The starting design was a 66-residue, three-helix minibinder for CDP-diacylglycerol--glycerol-3-phosphate 3-phosphatidyltransferase from Neoptera. All structures and binding effects described here were computed rather than measured, and may be mistaken.

Target sequence: MGGADNRKCANADTMIFPLVEMGELGLHQDSEVTRHLLESAQDGSTVHLSSGYFNLTQDYIDCLLHRSSANYHILMAHPTANGFYGAKGLAGGIPAAYTLLATRFLGHIQRADQESRVFVYEFQRPGWTFHSKGLWYSPPGSMLPALTLVGSSNFGARSVSRDLETQVAILTSNPELQQNFANERDQLFSRGTLFTQNIISKPERMVPFWVHGVARLFRNYF

Starting design: MINFFEIFLFAFSSKNPEKRVKILQEFYSEVIKDFVKTFKNFSKEEFSEFSKRKEEKLKEVLKKIK

The predicted pose of the binder on its target:
Amino acid sequence: MGGADNRKCANADTMIFPLVEMGELGLHQDSEVTRHLLESAQDGSTVHLSSGYFNLTQDYIDCLLHRSSANYHILMAHPTANGFYGAKGLAGGIPAAYTLLATRFLGHIQRADQESRVFVYEFQRPGWTFHSKGLWYSPPGSMLPALTLVGSSNFGARSVSRDLETQVAILTSNPELQQNFANERDQLFSRGTLFTQNIISKPERMVPFWVHGVARLFRNYF
Amino acid sequence: MINFFEIFLFAFSSKNPEKRVKILQEFYSEVIKDFVKTFKNFSKEEFSEFSKRKEEKLKEVLKKIK
């Protein structure tokens, strides 16, 4: 009889789920989990989101601004933290293209009158490229994350020859674990600077005209 | 702690993992959706009851992946 084991299982305070992205198998779970979370997050909840790709689709933007009432804190890479920073040719425009996308998103937030609910930050740490992907969900009345998504791609350089990316979803009522996740979140966001109109109007943040043209041209090829 | 990795690895080790893994992923997504949609005052007791309901629902899902 395994009575001691049963007692431990009966009072579980944590659930852990694998979530996979496998294009070969049509599995896009990390992007679908994010969309479902945005659509379902309730009033008074808080979502911290860190993404190496600030390439939110129009559907995500619409969901976040118009179909969700949660408070959002979104961390993206500063151009100098982008892996393509200083690259030659068209690849050298990639950091500026992300700035352009973030600037457009800031405009959407302003037009939707959501500046008090949705905040965008730029991560910058000298000598670092920003590749972090994570999500921290804090239920209403708390800033301690009860749901955390941690990406496996943050643990190694396996992206070149593999189509497999994984995340781990961790749901927990354990206050020490919640605090540990909050500490990790806060360390990461402590390197973020609020992305505002004042920043995008600075001369050094000007997006070159040719980046505007390339981004427009690609969108017109639908 | 409820660890759904063992069930996921079992489904992945089958000859035809695509359908089985997809069914499990859809279940995990529904658990996450239900969690963020319904919980306002989070307590250990509420979490335990939630987890027990999801364990019971998992048994139904497992019938689909055999």
């Amino acid at each position: 009889m395994g009575g001691a084991d049963n007692r431990k299982c009966a009072n579980a305070d944590t659930m852990i789920f694998p979530l996979v992205e496998m294009g070969e198998l049509g599995l896009h779970q990390d992007s679908e989990v994010t969309r479902h979370l945005l659509e379902s997050a309730q009033d008074g909840s808080t979502v911290h989101l860190s993404s190496g790709y600030f390439n939110l689709t129009q559907d995500y933007i619409d969901c976040l601004l118009h179909r969700s009432s949660a408070n959002y804190h979104i961390l993206m890479a500063h151009p100098t933290a982008n892996g393509f920073y200083g690259a030659k040719g068209l690849a050298g425009g990639i950091p500026a293209a992300y700035t352009l996308l973030a600037t457009r998103f800031l405009g959407h937030i302003q037009r939707a009158d959501q500046e008090s609910r949705v905040f965008v930050y730029e991560f910058q740490r000298p000598g670092w490229t920003f590749h972090s992907k994570g999500l921290w969900y804090s239920p209403p009345g708390s800033m301690l994350p009860a749901l955390t998504l941690v990406g496996s791609s943050n643990f190694g350089a396996r992206s070149v020859s593999r189509d497999l990316e994984t995340q781990v979803a961790i749901l927990t009522s354990n206050p020490e674990l919640q605090q540990n996740f909050a500490n990790e979140r806060d360390q990461l966001f402590s390197r973020g600077t609020l992305f505002t109109q004042n920043i995008i109007s600075k001369p050094e943040r000007m997006v070159p005209f040719w980046v505007h043209g390339v981004a427009r041209l690609f969108r017109n090829y639908f | 702690m409820i660890n759904f990795f063992e069930i996921f690895l079992f489904a992945f080790s089958s000859k035809n993992p695509e359908k089985r893994v997809k069914i499990l992923q859809e279940f995990y997504s529904e658990v996450i959706k239900d969690f963020v949609k319904t919980f306002k005052n989070f307590s250990k007791e509420e979490f335990s009851e939630f987890s027990k309901r999801k364990e019971e629902k998992l048994k139904e899902v497992l019938k689909k992946i055999k």

The binder lay across a largely hydrophobic strand running from target Thr14 to Val20. Its first helix rested phenylalanines on this strand, its second stretched from target Leu25 to Tyr137 and Leu147, and its third reached target Met15 and Leu171. Each step was compared with the reference, the best design up to that point.

## Step 1: Positions 18, 25 and 36

Changing glutamate 18 to threonine, glutamine 25 to glutamate and valine 36 to asparagine was predicted to be strongly deleterious. No reliable bound structure emerged. These second-helix residues had touched target Leu25, Gln29 and a pocket around Leu37 and Tyr137, respectively. A polar asparagine may suit that pocket poorly, though any of the mutations could have been responsible.

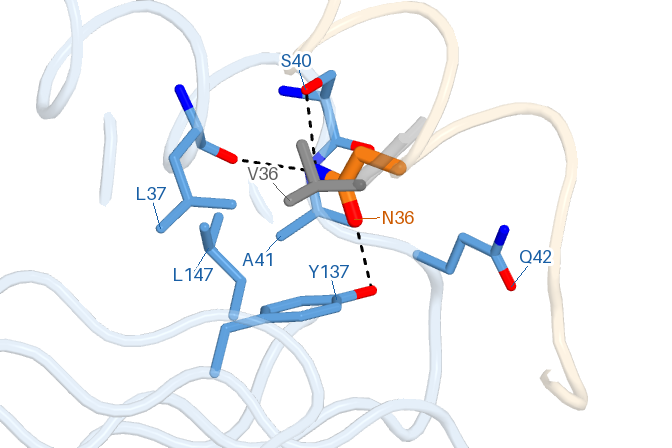
Binder valine 36 to asparagine near target Leu37, Ser40 and Tyr137, with the old side chain gray, the new one orange and target residues blue. Here and below, any dashes link polar atoms that lie close in one sampled model; the description keeps to bonds found in a majority of the models.

## Step 2: Positions 4, 36 and 47

With phenylalanine 4 to tryptophan, valine 36 to isoleucine and phenylalanine 47 to arginine, the design underperformed badly in silico. It could not be placed with confidence. The first two mutations enlarged side chains already against the target, while the third put a charge where a ring had covered target Met15 and Leu171.

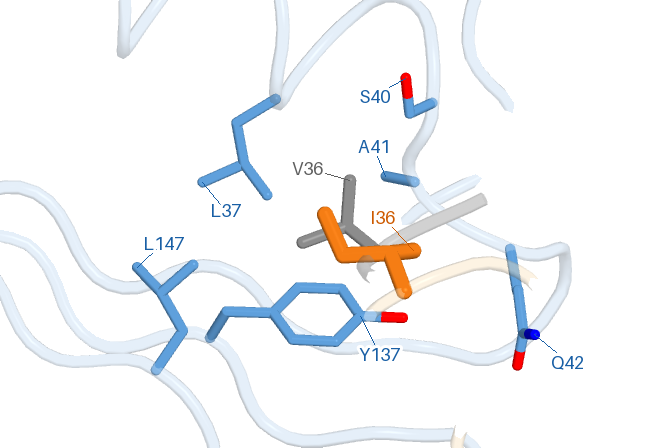
Binder valine 36 to isoleucine near target Leu37, Tyr137 and Leu147.

## Step 3: Positions 2, 40 and 47

Isoleucine 2 to valine, lysine 40 to isoleucine and phenylalanine 47 to leucine made binding much less likely, by the model. Binder Val2 lost the backbone hydrogen bonds to target Thr14 and Ile16. In the third helix, Leu47 retained target Asp13 and Thr172 but no longer reached Met15 or Leu171. A new contact from binder Ile40 to target Pro140 apparently could not compensate.

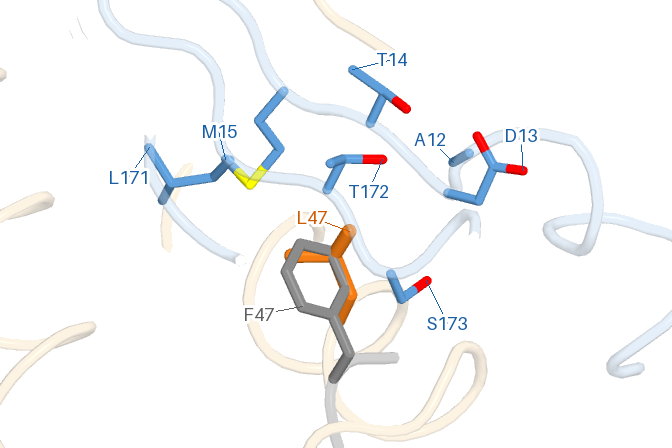
Binder phenylalanine 47 to leucine near target Asp13, Met15, Leu171 and Thr172.

## Step 4: Positions 4, 12, 18 and 51

Phenylalanine 4 to tyrosine, phenylalanine 12 to leucine, glutamate 18 to lysine and serine 51 to glutamine were together predicted to be beneficial. This design became the reference. Binder Tyr4 kept a ring against target Met15 and Phe17, although the backbone hydrogen bond to Ile16 disappeared. The other three retained their target partners, Met22, Leu25 and Met15, and binder Ile32 gained target Leu19. Such modest shifts did not single out a cause.

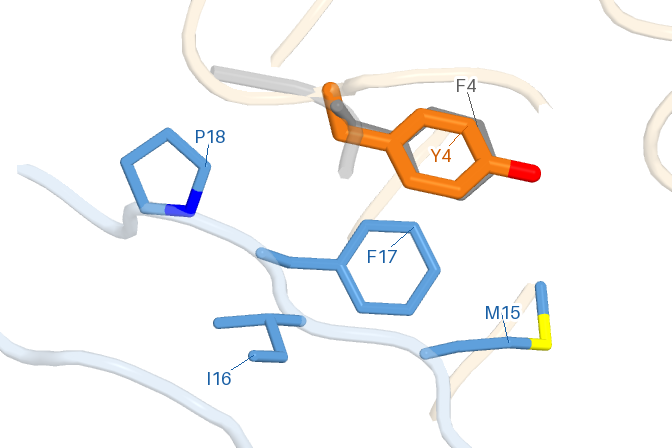
Binder phenylalanine 4 to tyrosine near target Met15, Ile16 and Phe17.

## Step 5: Positions 6, 8, 47 and 50

The combination of glutamate 6 to alanine, phenylalanine 8 to tryptophan, phenylalanine 47 to leucine and phenylalanine 50 to leucine was predicted to be damaging. Position 6 stayed clear of the target, and binder Trp8 kept target Pro18 and Val20. However, Leu47 missed target Leu171, Thr172 and Ser173, Leu50 left target Met15, and binder Phe5 lost most of its partners. Two leucines probably covered less surface than the rings they replaced.

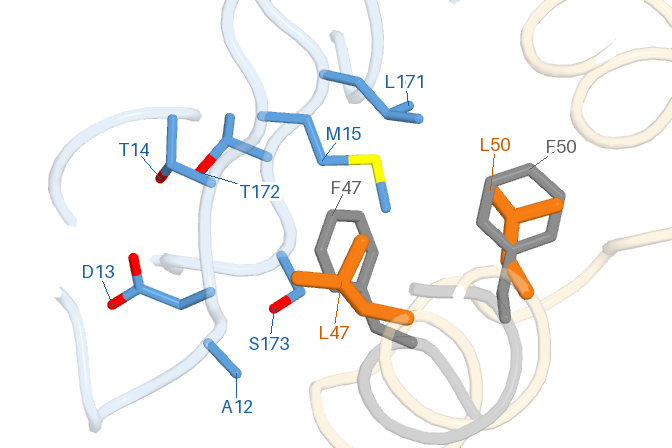
Binder phenylalanines 47 and 50 to leucine near target Met15, Leu171 and Ser173.

## Step 6: Position 6

Glutamate 6 to proline was predicted to be neutral, so the reference was kept. Neither side chain held a stable contact with the target, and renewed contacts from binder Met1 and Ile2 brought no net gain. Proline often disrupts helices but is easier to accommodate near their beginnings, as here.

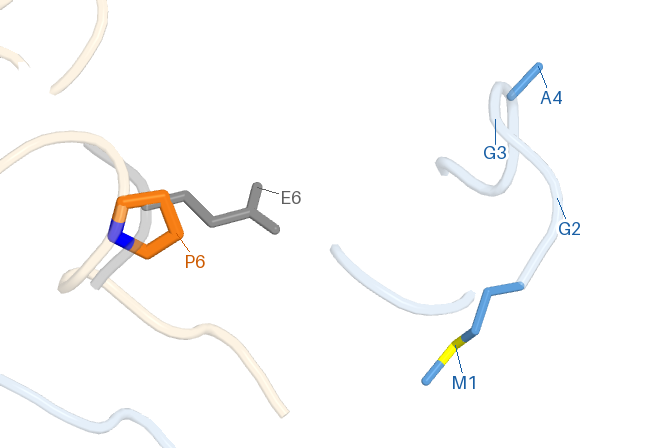
Binder glutamate 6 to proline, shown with target Met1, Gly2, Gly3 and Ala4.

## Step 7: Positions 25, 28, 35 and 37

A variant carrying glutamine 25 to histidine, tyrosine 28 to isoleucine, phenylalanine 35 to methionine and lysine 37 to proline fell far below the reference in silico. In the reference, binder Gln25 hydrogen-bonded to the backbone of target Pro18 and Val20; histidine reached only target Gln29. Binder Ile28 kept target Phe17 and Pro18, but Met35 lost target Ala146 and Leu147. Proline may also have distorted the second helix, since neighboring contacts vanished.

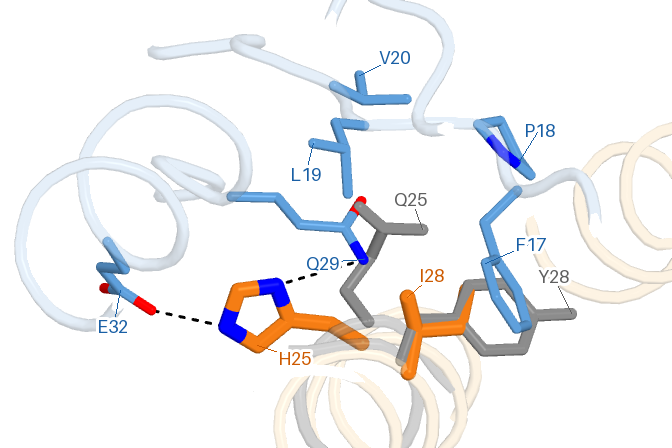
Binder glutamine 25 to histidine and tyrosine 28 to isoleucine near target Phe17, Pro18, Val20 and Gln29.

## Step 8: Position 47

Phenylalanine 47 to glutamate was predicted to be severely damaging. This mutation alone left the model without a dependable complex. The ring had spanned target Asp13 to Met15 and Leu171 to Ser173. Glutamate presumably removed that nonpolar cover while bringing a negative charge close to target Asp13.

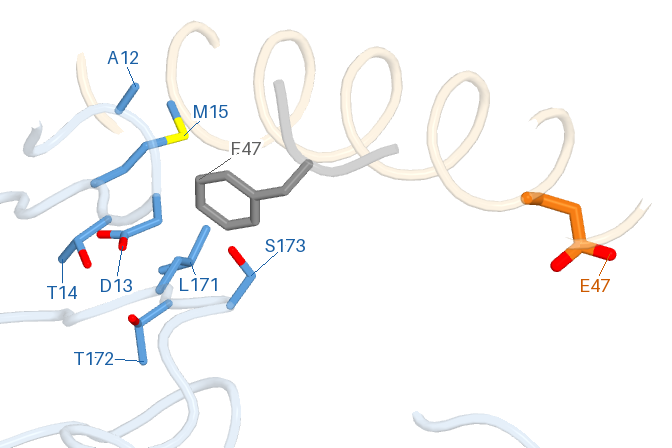
Binder phenylalanine 47 to glutamate, overlaid on the earlier pose, near target Asp13, Met15 and Leu171.

## Step 9: Positions 6, 18, 28 and 47

After glutamate 6 to lysine, lysine 18 to serine, tyrosine 28 to serine and phenylalanine 47 to glutamine, the design was far less likely to bind, by the model. Its placement was uncertain. Two interface rings had given way to polar groups, one of them over target Phe17 and Pro18. Glutamine is uncharged, so the result was consistent with position 47 needing hydrophobic bulk, though it did not isolate that effect.

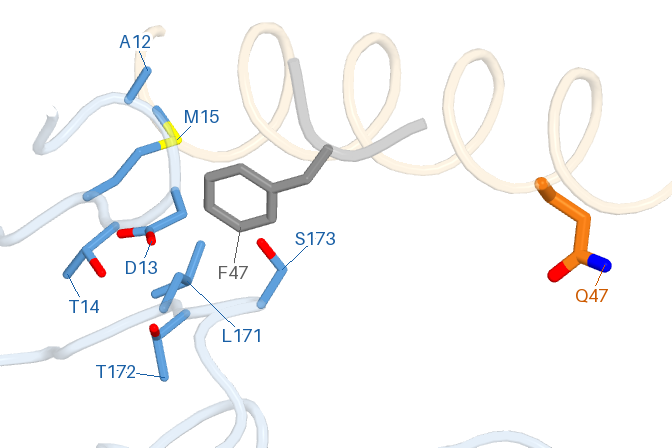
Binder phenylalanine 47 to glutamine, overlaid on the earlier pose, near target Met15, Leu171 and Thr172.

## Step 10: Positions 5, 8, 12 and 28

Phenylalanine 5 to leucine, phenylalanine 8 to isoleucine, leucine 12 to histidine and tyrosine 28 to phenylalanine underperformed in silico. Binder Leu5 lost target Ile16, Phe17 and Val168, and Ile8 lost target Val20, leaving both on Pro18 alone. Positions 12 and 28 kept their partners, but binder Ile32 left target Leu19. The combined thinning of hydrophobic contact was a plausible cause.

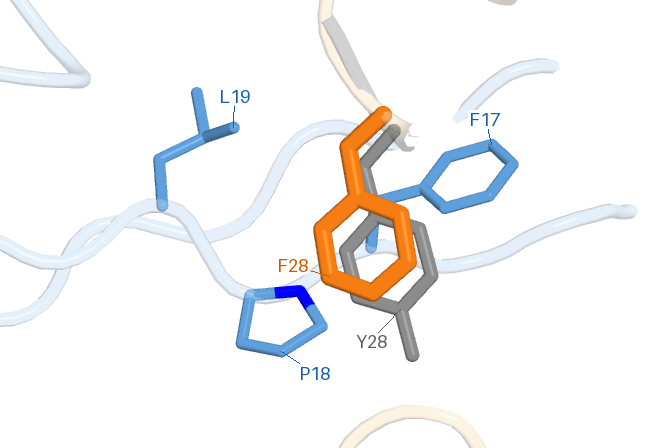
Binder tyrosine 28 to phenylalanine near target Phe17, Pro18 and Leu19.

## Step 11: Positions 4, 25 and 40

Mutating tyrosine 4 to isoleucine, glutamine 25 to tryptophan and lysine 40 to serine was predicted to be highly deleterious. Binder Ile4 lost target Met15 and Phe17, and Ser40 only grazed the target. Binder Trp25 still lay against target Leu19, Val20 and Gln29 but made neither backbone hydrogen bond, suggesting that bulk could not replace the glutamine amide.

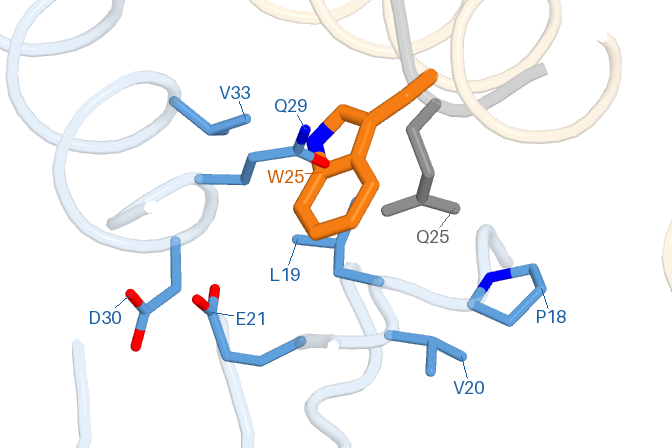
Binder glutamine 25 to tryptophan near target Pro18, Leu19, Val20 and Gln29.

## Step 12: Position 21

Valine 21 to alanine was predicted to be advantageous and was carried into a new reference. The smaller side chain still touched target Leu27. Further along, binder Lys33 gained target His36, and Phe39 gained target Pro139 while taking over Ala146 from binder Phe42. Alanine favors helices more than valine does and may have let the second helix settle more closely.

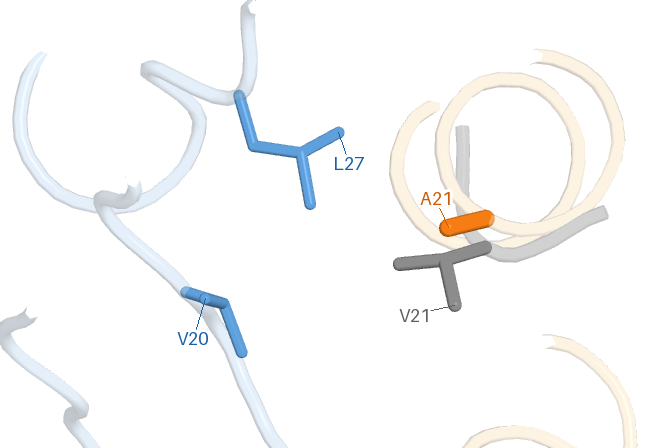
Binder valine 21 to alanine near target Val20 and Leu27.

## Step 13: Positions 5, 25 and 47

By the model, phenylalanine 5 to leucine, glutamine 25 to serine and phenylalanine 47 to lysine left binding much less likely. No trustworthy arrangement was found. Serine was probably too short to reach the backbone of target Pro18 and Val20, and lysine again put a charge on the patch around target Met15. The leucine's contribution could not be separated.

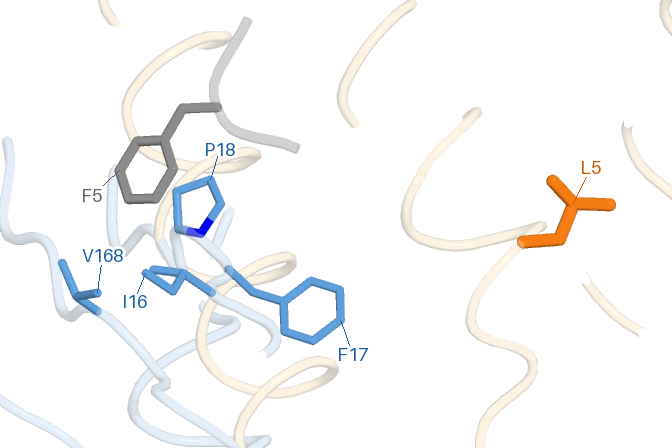
Binder phenylalanine 5 to leucine, overlaid on the earlier pose, near target Ile16, Phe17, Pro18 and Val168.

## Step 14: Positions 29, 33, 39 and 40

Serine 29 to proline, lysine 33 to glutamate, phenylalanine 39 to alanine and lysine 40 to alanine were jointly predicted to be very damaging. Binder Pro29 gained contacts and Glu33 kept target His36, while the two loop alanines made little or no contact. Binder Gln25, though unchanged, lost both hydrogen bonds to the target backbone. A proline one helical turn away may have displaced it.

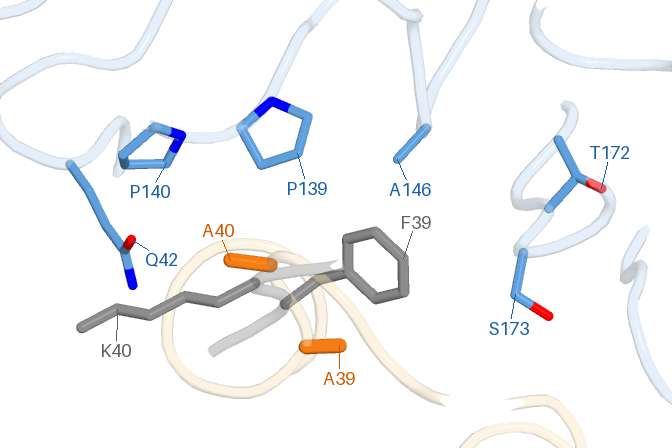
Binder phenylalanine 39 and lysine 40 to alanine near target Gln42, Pro139 and Ala146.

## Step 15: Positions 5, 26 and 39

With phenylalanine 5 to isoleucine, glutamate 26 to lysine and phenylalanine 39 to glycine, the design outperformed the reference in silico and replaced it. The contacts did not explain why. Binder Ile5 kept only target Pro18, Lys26 merely brushed target Gln29, and Gly39 gave up the old loop contacts, although binder Asn41 gained target Pro139. Glycine may have eased the turn after the second helix. The result also showed that losing the rings at 5 and 39 need not explain the earlier setbacks.

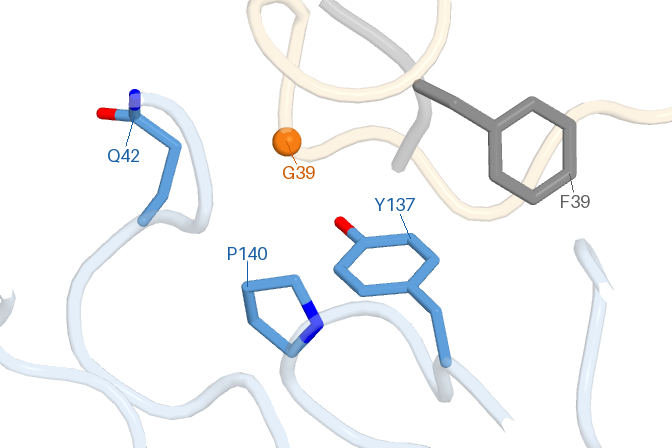
Binder phenylalanine 39 to glycine, with the old binder overlaid on the new pose, near target Gln42, Tyr137 and Pro140.

## Step 16: Position 37

Lysine 37 to tyrosine underperformed sharply in silico. No convincing complex remained, although the lysine had only skimmed target Ser40 and Gln42. The old contacts therefore offered little explanation; a rigid ring may have crowded this edge of the interface.

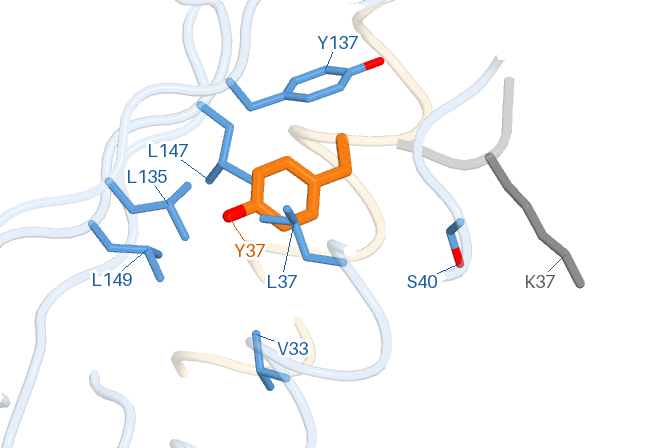
Binder lysine 37 to tyrosine, overlaid on the earlier pose, near target Leu37, Ser40 and Tyr137.

## The resulting design

The best design came from step 15 and carried the mutations of steps 4, 12 and 15. It far outperformed the start in silico, with a confidently modelled interface.

Final design: MINYIEIFLFALSSKNPKKRAKILQKFYSEVIKDFVKTGKNFSKEEFSEFQKRKEEKLKEVLKKIK

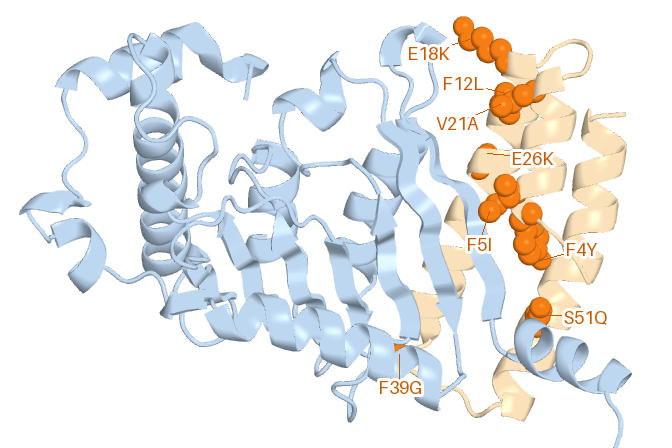
The whole final complex, with the target pale blue, the binder pale orange and side chains that differ from the start as orange spheres.

The predictions favor a binder that covers the target strand from Met15 to Val20 with rings, here Tyr4, Phe8, Tyr28 and Phe50. Binder Phe47 had the clearest support, bridging target Met15 and Leu171; every variant replacing it fared worse. Hydrophobic Ile32, Phe35 and Val36 extended the interface over target Leu19, Leu171 and Tyr137, respectively. Within this surface, the predictions favor glutamine at binder position 25 for its hydrogen bonds to target Pro18 and Val20, although it was never mutated alone.

Size was not always an advantage: alanine was preferred to valine at binder position 21, and isoleucine at 5 and glycine at 39 were accommodated. The predictions argue against a negative charge at 47 and tyrosine at 37. Less directly, they disfavor other polar or smaller residues at 47, replacement of Gln25, and proline within the second helix.